# Mutational analysis of a minibinder against a bacterial VWFA domain-containing protein

The target is a bacterial VWFA domain-containing protein.

Target sequence: MDDGAGGVVEQSIKFPVWFEPQSSGGTPMCQAITKAAEELVAWCDSHPNSYPPTVLHITDGESSDGDPENMALQLQQIQTSDGQVLIFNLHVSALEGAAIQFPSSESSLPDSYAKLLFRMSSQLPEHLIRYAQEKGFTVGMESRGFMFNADAVQIVDFFDIGTRASQLR

Starting binder: QEPPLILIVDRKEGGRSYAVVITPDNADRVLSSPILRELLKVAIGDDDEEGAERLIRKLAEAFERRRRRRQ

Structure prediction before any mutation:
């Protein structure tokens, strides 16, 4: 209601958790994933029989506050009776080269950063593999919820798939 | 209970990350926020207003489905 013109928005945010972790350049990816994990532990403990939440992580740069891999793997250990929390990673970039969509292994990825994001990403659950195949994507049982060097059209596809993780079972 | 969706958006300019918790109960407020719109435009790149609107629409559709399931 206080979303008037002129950007007076911070005063009306009551439900979403916004934070701006401090960093001396780059992106504070570890802090962001840690904050998400804290929220999701609390939620899953309060809702042990619900579908697990999903994290969609959009990034345009490398981590500036350490190696985020362990944090992402720990996030995936949070669970309800219906499964583990999923994290899907989307890298957007001005880098040259083709986008890579839902890869099944590190071996085809172009650099160590792409390989890192792959290792951070959850495998696509079976119902999302079927949905992605229906949408024309080349995916298999080892494909992960990850796109590297995505353009605007591919970002929309990523959201289409990523928002269905808890709703298509 | 329908689970939340956590959206983490990193912005290389400024060195900041944002975490947005979207639930069926707060989705209307969060998805109409000018801050989220600007964040998505920057994340997509090139100040792509149309791309940001398409992402917001996909999120809205997802949470509309979640709200119907709560009934």
């Amino acid at each position: 209601m206080d979303d008037g013109a002129g950007g007076v928005v911070e005063q009306s945010i009551k439900f979403p958790v916004w934070f701006e972790p401090q960093s001396s350049g780059g992106t504070p990816m570890c802090q962001a994933i840690t904050k998400a994990a804290e929220e999701l532990v609390a939620w899953c403990d309060s809702h042990p029989n619900s579908y697990p939440p999903t994290v969609l992580h959009i990034t345009d740069g490398e981590s500036s506050d350490g190696d985020p891999e362990n944090m992402a793997l720990q996030l995936q250990q949070i669970q309800t009776s219906d499964g583990q929390v999923l994290i899907f990673n989307l890298h957007v970039s001005a880098l040259e080269g083709a986008a890579i969509q839902f890869p099944s292994s590190e071996s085809s990825l172009p650099d160590s950063y792409a390989k890192l994001l792959f290792r951070m990403s959850s495998q696509l659950p079976e119902h999302l593999i079927r949905y992605a195949q229906e949408k024309g994507f080349t995916v298999g049982m080892e494909s992960r919820g990850f796109m590297f060097n995505a353009d605007a059209v591919q970002i929309v596809d990523f959201f289409d798939i990523g928002t269905r993780a808890s709703q298509l079972r | 209970q329908e689970p939340p969706l956590i959206l983490i958006v990193d912005r290389k300019e400024g060195g900041r990350s944002y975490a947005v918790v979207i639930t069926p109960d707060n989705a209307d407020r969060v998805l109409s926020s000018p801050i989220l719109r600007e964040l998505l435009k920057v994340a997509i790149g090139d100040d792509d207003e149309e791309g940001a609107e398409r992402l917001i629409r996909k999120l809205a559709e997802a949470f509309e489905r979640r709200r119907r399931r709560r009934q």

All structures and binding outcomes here are predictions from modelled interfaces, not measurements.

## 1. Val9Phe, Asn26Val, Ser33Asp

In the starting binder, Val9 (strand 1) grazes target Ile58, Asn26 (helix 1) has no stable contact, and Ser33 (loop) brushes target Asp3. The mutations give a large predicted loss. Phe9 packs against target Ile58, while Val26 and Asp33 make only marginal contacts. Binder Asp10 loses its hydrogen bond to target Thr59, perhaps disturbed by its bulkier neighbour.

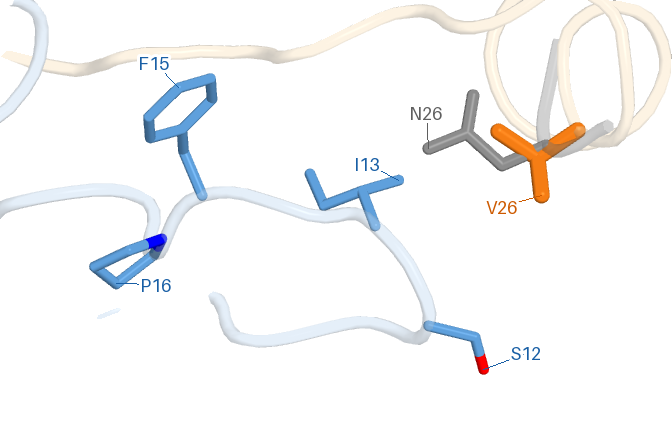
Asn26Val near target Ser12, Ile13 and Phe15, with the old side chain gray, the new one orange and target residues blue. Throughout, dashed lines are the polar contacts of just the one model drawn; the text goes by what most predictions agree on, which may be fewer bonds.

## 2. Pro3Asn, Asn26Tyr, Arg29Phe

Loop residue Pro3 nestles against target Trp43, Tyr51, Pro52, Pro53 and Ser166; in helix 1, Asn26 is free and Arg29 grazes target Phe15. The variant is predicted to diminish binding. Tyr26 reaches target Gln11, and Phe29 target Ser12 and Phe15. Asn3 trades most of proline's packing for hydrogen bonds, which may suit this largely nonpolar patch less well.

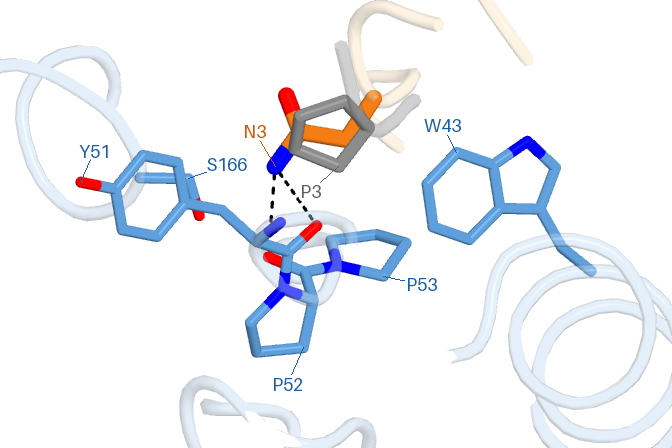
Pro3Asn beside target Trp43, Tyr51, Pro52 and Ser166.

## 3. Arg16Tyr, Ala19Val, Leu55Phe

On strand 2, Arg16 skims target Gly26 and Pro28, and Ala19 target Val17 and Trp18. Leu55 (helix 3) contacts target Ile155, Val156 and Phe159. The result is a predicted gain, and this variant becomes the parent. Tyr16 lies against target Trp18, Val19 against target Ala32 and Lys35, and Phe55 against target Ile58, Ala152 and Val156. Fuller nonpolar packing along strand 2 probably helps, although no mutation is tested alone.

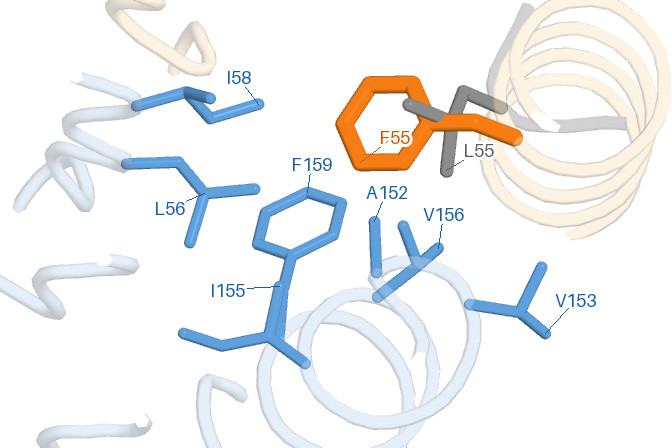
Leu55Phe among target Ile58, Ala152, Ile155, Val156 and Phe159.

## 4. Ile6Trp, Tyr16Ile, Gly45Trp

Ile6 (strand 1) sits against target Ala36, Leu40 and Val55, Tyr16 touches target Trp18, and Gly45 (loop) has no partner. A large predicted loss follows. Trp6 keeps its backbone pairing and extends to target Glu39, Trp43 and Pro53, Trp45 meets target Ala152, and Ile16 loses target Trp18. Crowding at position 6 or removal of the ring at 16 may outweigh the added contacts.

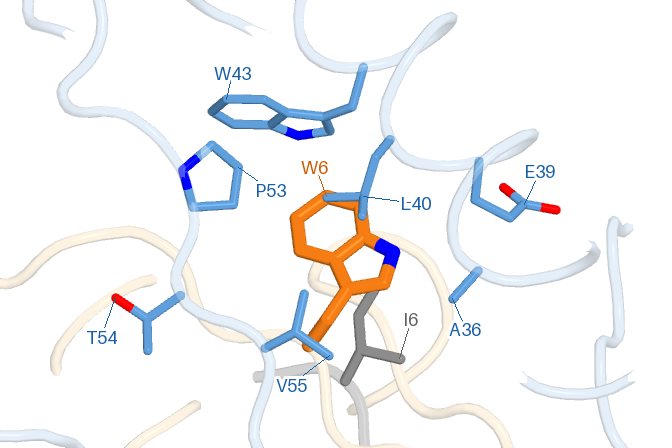
Ile6Trp among target Ala36, Leu40, Trp43 and Val55.

## 5. Ser33Asn, Ala43Trp, Ile44Thr

Ser33 makes no lasting contact; in helix 2, Ala43 grazes target Ile58 and Val92, and Ile44 rests on target Ala152. Predicted binding diminishes sharply. Trp43 covers target Ile58, Thr59, Asp60 and Val92, while Asn33 and Thr44 hardly engage. The indole may be too bulky, or threonine too polar for its nonpolar surroundings.

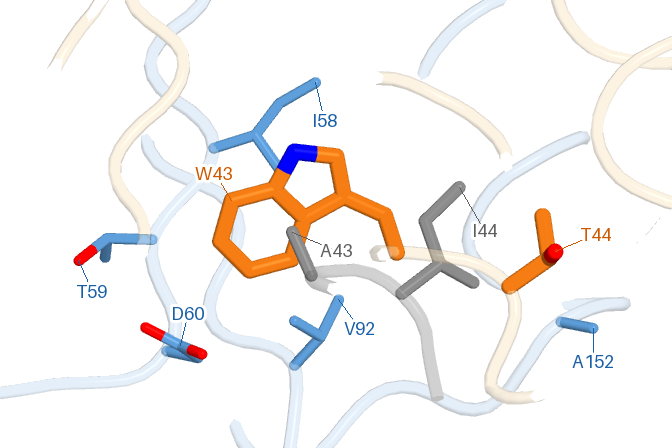
Ala43Trp and Ile44Thr near target Ile58, Asp60, Val92 and Ala152.

## 6. Val19Ile, Pro34Val, Ala62Pro

Val19 contacts target Ala32 and Lys35, Pro34 (helix 2) is off the interface, and Ala62 (helix 3) touches target Asp160. The combination brings a predicted loss. The binder shifts, with Ile19 gaining a backbone hydrogen bond to target Trp18 and Pro62 meeting target Thr163. Proline lacks the amide hydrogen that helices rely on, so distortion of helix 3 is a plausible cause.

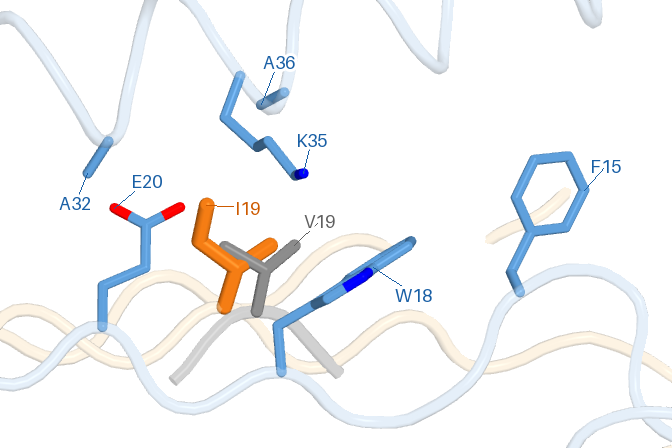
Val19Ile beside target Trp18, Ala32 and Lys35.

## 7. Arg54Leu, Lys58Val, Arg66Ile

Along helix 3, Arg54 and Lys58 form salt bridges with target Asp151 and Asp157, respectively, and Arg66 hydrogen-bonds to target Thr163 and the Phe159 backbone. These mutations are predicted to diminish binding. Leu54 and Val58 settle on target Val156, and Ile66 on target Gln167. This packing apparently fails to replace the polar interactions along an acidic stretch of the target.

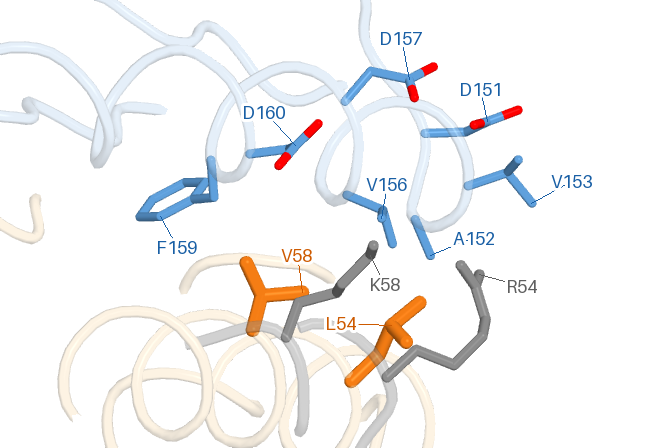
Lys58Val and Arg54Leu facing target Asp151, Val156 and Asp157.

## 8. Leu5Met, Tyr16Arg, Val19Ser

Leu5 (strand 1) contacts target Leu56 and Phe159, while Tyr16 and Val19 hold strand 2 against target Trp18, Ala32 and Lys35. The predicted loss is large. In a shifted pose, Met5 keeps leucine's partners and adds target Thr163, but Arg16 disengages and Ser19 moves to target Pro28. Weakened nonpolar packing by strand 2 is the likeliest explanation.

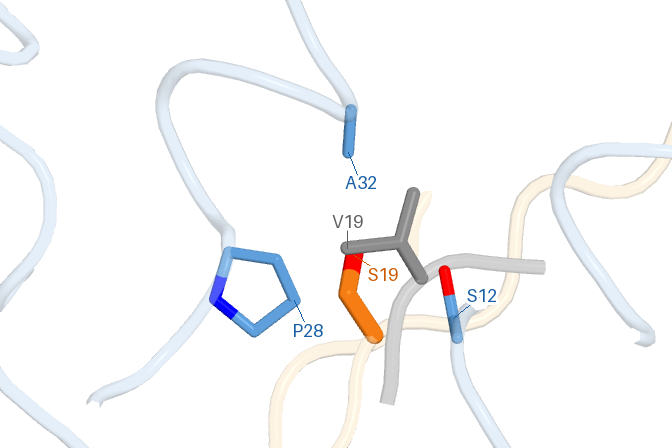
Val19Ser near target Pro28 and Ala32, with the parent superimposed on the new pose.

## 9. Tyr16Trp, Val19Ile, Ile35Arg

Tyr16 leans on target Trp18 and Val19 on target Ala32 and Lys35; Ile35 (helix 2) has no stable partner. Predicted binding is essentially unchanged, and the parent is retained. Trp16 keeps target Trp18, Ile19 keeps target Lys35, and Arg35 brushes target Phe15. Preserving an aromatic and a β-branched side chain seems to preserve the role of strand 2.

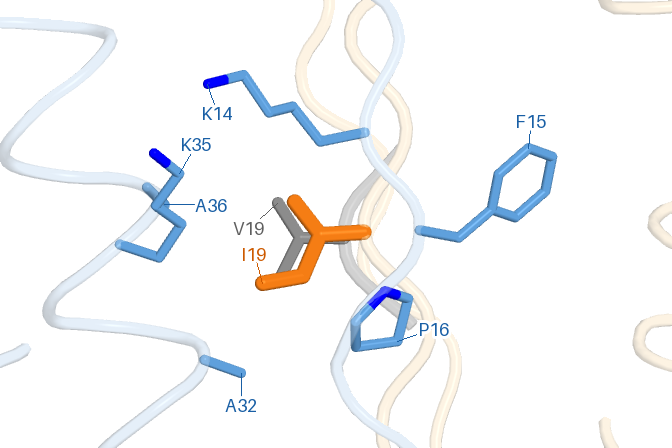
Val19Ile near target Phe15, Ala32 and Lys35.

## 10. Leu5Val, Val30Leu, Arg54Ile

Leu5 touches target Leu56 and Phe159, Val30 (helix 1) is unengaged, and Arg54 contacts target Asp151 and Val153. The variant shows a predicted loss. Val5 no longer reaches target Leu56, Leu30 stays unengaged, and Ile54 forfeits the salt bridge. Binder Leu59, Phe63 and Arg66 also stop packing against target Phe159, suggesting that the shorter residue 5 loosens this hydrophobic cluster.

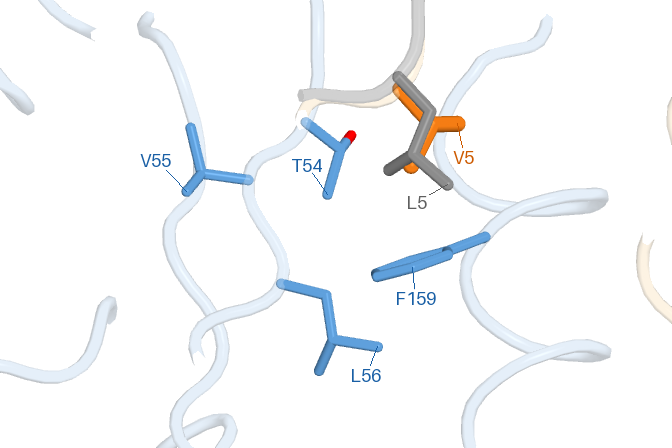
Leu5Val beside target Leu56 and Phe159.

## 11. Gly15Ala, Ser17Val, Arg65Met

On strand 2, Gly15 skims target Phe19, Pro21 and the Gly26–Pro28 loop, and Ser17 touches target Pro28. Arg65 (helix 3) forms a salt bridge with target Asp160. The mutations are predicted to diminish binding greatly. Val17 adds target Phe19 and Ala32, Ala15 grazes only target Pro21, and Met65 loses contact. Larger residues may fit poorly beside the target loop, and the missing salt bridge may contribute.

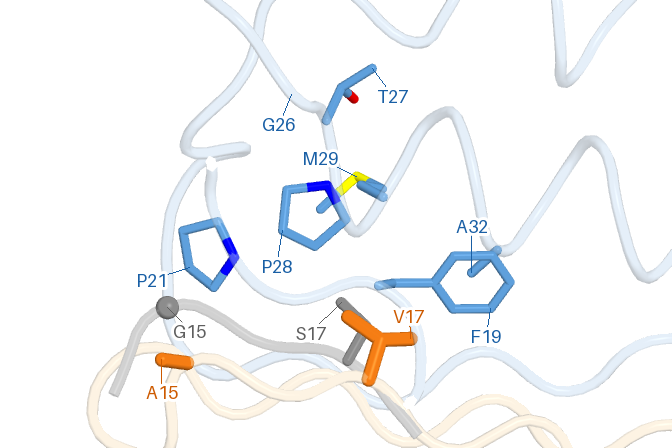
Ser17Val and Gly15Ala near target Phe19, Pro21, Pro28 and Ala32.

## 12. Ile44Leu, Lys58Arg, Leu59Val

Ile44 meets target Ala152; in helix 3, Lys58 contacts target Val153, Val156 and Asp157, and Leu59 target Val156 and Phe159. A large predicted loss results. Leu44 moves to target Ile155 and Phe159, Arg58 retains only target Val156, and Val59 merely grazes target Thr163. Valine may be too short to replace Leu59, and it is also less favorable in helices.

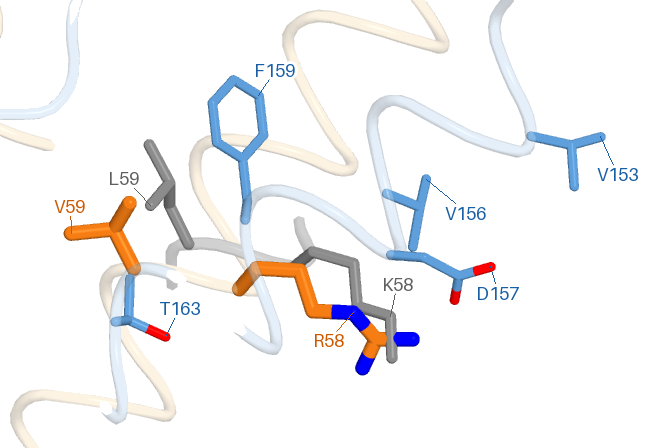
Lys58Arg and Leu59Val facing target Val156, Asp157 and Phe159.

## 13. Pro4Phe, Asp10Phe, Phe55Leu

Pro4 (loop) rests on target Trp43 and Pro53, and Phe55 on target Ile58, Ala152 and Val156. Asp10 (strand 1) hydrogen-bonds to target His57 and the Ile58 backbone. Predicted binding diminishes steeply. The binder shifts, Phe4 adds target Leu40, and Leu55 resumes its starting contacts. Phe10 turns toward target Pro28 and Ala32 without aspartate's hydrogen bonds, probably removing a polar anchor.

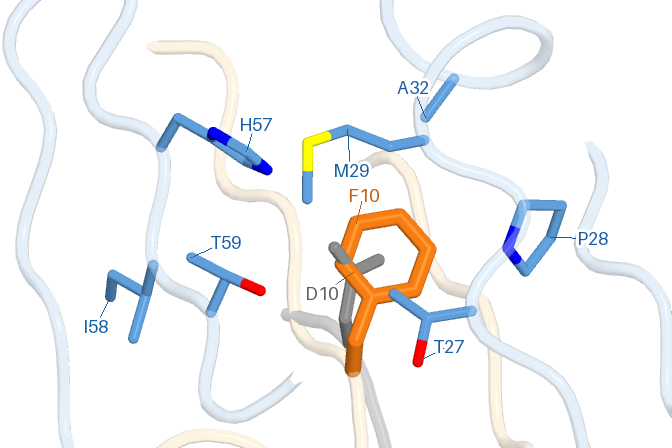
Asp10Phe among target Thr27, Pro28, His57 and Thr59.

## 14. Pro3Lys, Ile8Lys, Phe63Tyr

Pro3 contacts target Trp43, Pro52 and Pro53, and Phe63 (helix 3) target Phe159. Ile8 (strand 1) packs among target Ala32, Val55 and His57, its backbone paired with target Leu56 and Ile58. The outcome is a large predicted loss. The binder docks differently, with Lys3 at target Phe19, Lys8 at target Gly26 and Thr27, and Tyr63 detached. The cost of burying a charge at position 8 plausibly breaks the original pairing.

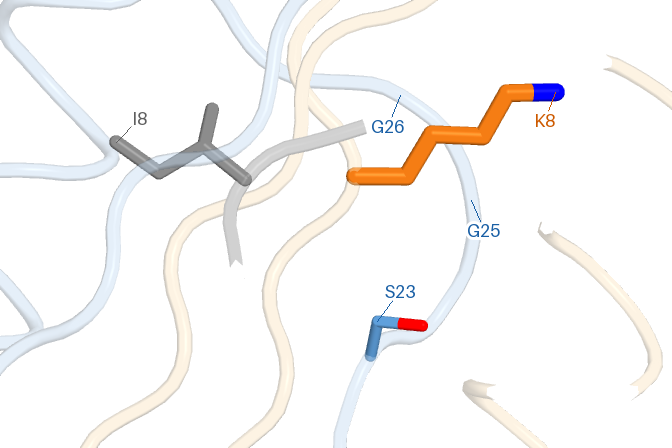
Ile8Lys near target Ser23, Gly25 and Gly26, with the parent superimposed on the new pose.

## 15. Val19Thr, Val20Thr, Ala43Met

Val19 touches target Ala32 and Lys35, its strand neighbour Val20 has no partner, and Ala43 skims target Ile58 and Val92. The predicted effect is neutral, so the parent stands. Thr19 keeps only glancing contacts and Thr20 gains none, while Met43 spreads over target Ile58, Thr59 and Asp60. Added packing from helix 2 may offset a looser strand 2.

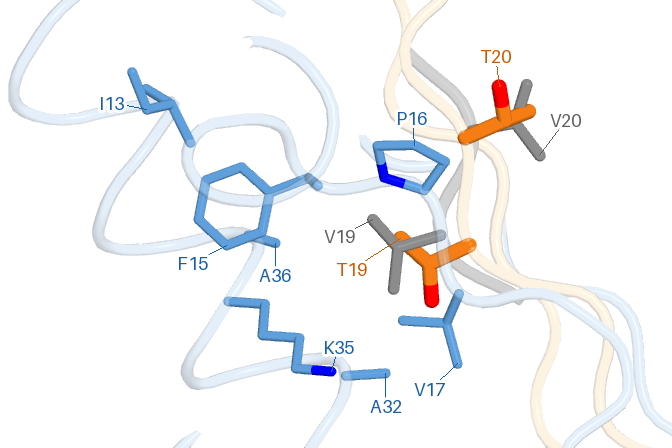
Val19Thr and Val20Thr near target Phe15, Val17, Ala32 and Lys35.

## 16. Arg29Glu, Ile44Val, Phe55Leu

Arg29 has no stable contact, Ile44 touches target Ala152, and Phe55 lies against target Ile58, Ala152 and Val156. The variant is predicted to boost binding and replaces the parent. Glu29 brushes target Lys14, Val44 grazes target Ile155, and Leu55 returns to target Ile155, Val156 and Phe159. Smaller nonpolar side chains may seat the helices better, and glutamate may complement the lysine, but these contacts do not settle the cause.

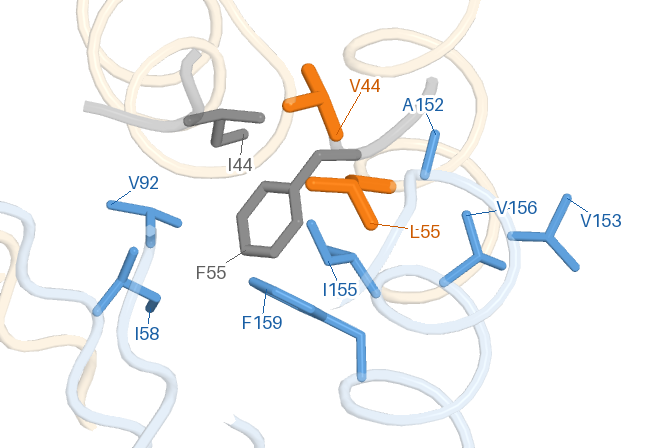
Phe55Leu and Ile44Val among target Ala152, Ile155, Val156 and Phe159.

## The resulting design

Variant 16 is the best overall and a predicted gain over the start. It carries Arg16Tyr, Ala19Val, Arg29Glu and Ile44Val, with position 55 restored to leucine.

Final binder: QEPPLILIVDRKEGGYSYVVVITPDNADEVLSSPILRELLKVAVGDDDEEGAERLIRKLAEAFERRRRRRQ

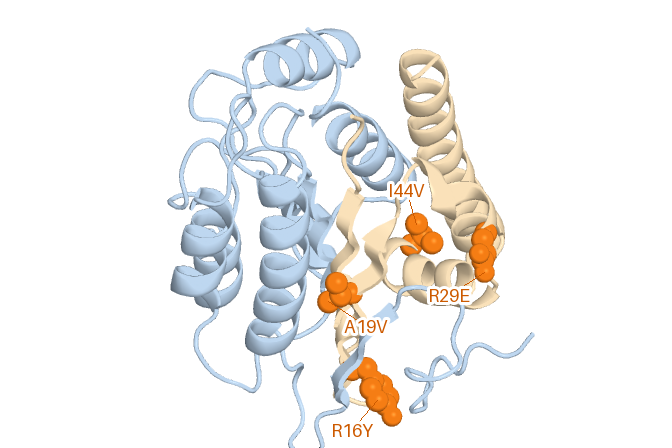
The final complex, with the target pale blue, the binder pale orange and side chains that differ from the start as orange spheres.

## What the predictions favor

The predictions favor a binder whose strand 1 pairs with the backbone of target Thr54, Leu56 and Ile58. Binder Leu5, Ile6 and Ile8 supply aliphatic packing, flanked by Pro3 and Pro4 on target Trp43 and by Asp10, which hydrogen-bonds to target His57 and Thr59.

Strand 2 ultimately pairs with target Trp18, Glu20 and Gln22. It fares best with small residues at binder positions 15 and 17, an aromatic at 16 and a β-branched residue at 19. On helix 3, Leu55 and Leu59 cover the hydrophobic patch around target Phe159, while helix 2 accommodates a compact valine at 44. Variants replacing the basic residues at binder positions 54, 58, 65 or 66 all show predicted losses, although the final design lacks their salt bridges.

Because mutations are tested in groups, individual liabilities remain inferences. The predictions argue against charge at binder position 8, bulky aromatics at 6, 9 or 10, shortened leucines at 5 or 59, replacement of Pro3, and proline within helix 3.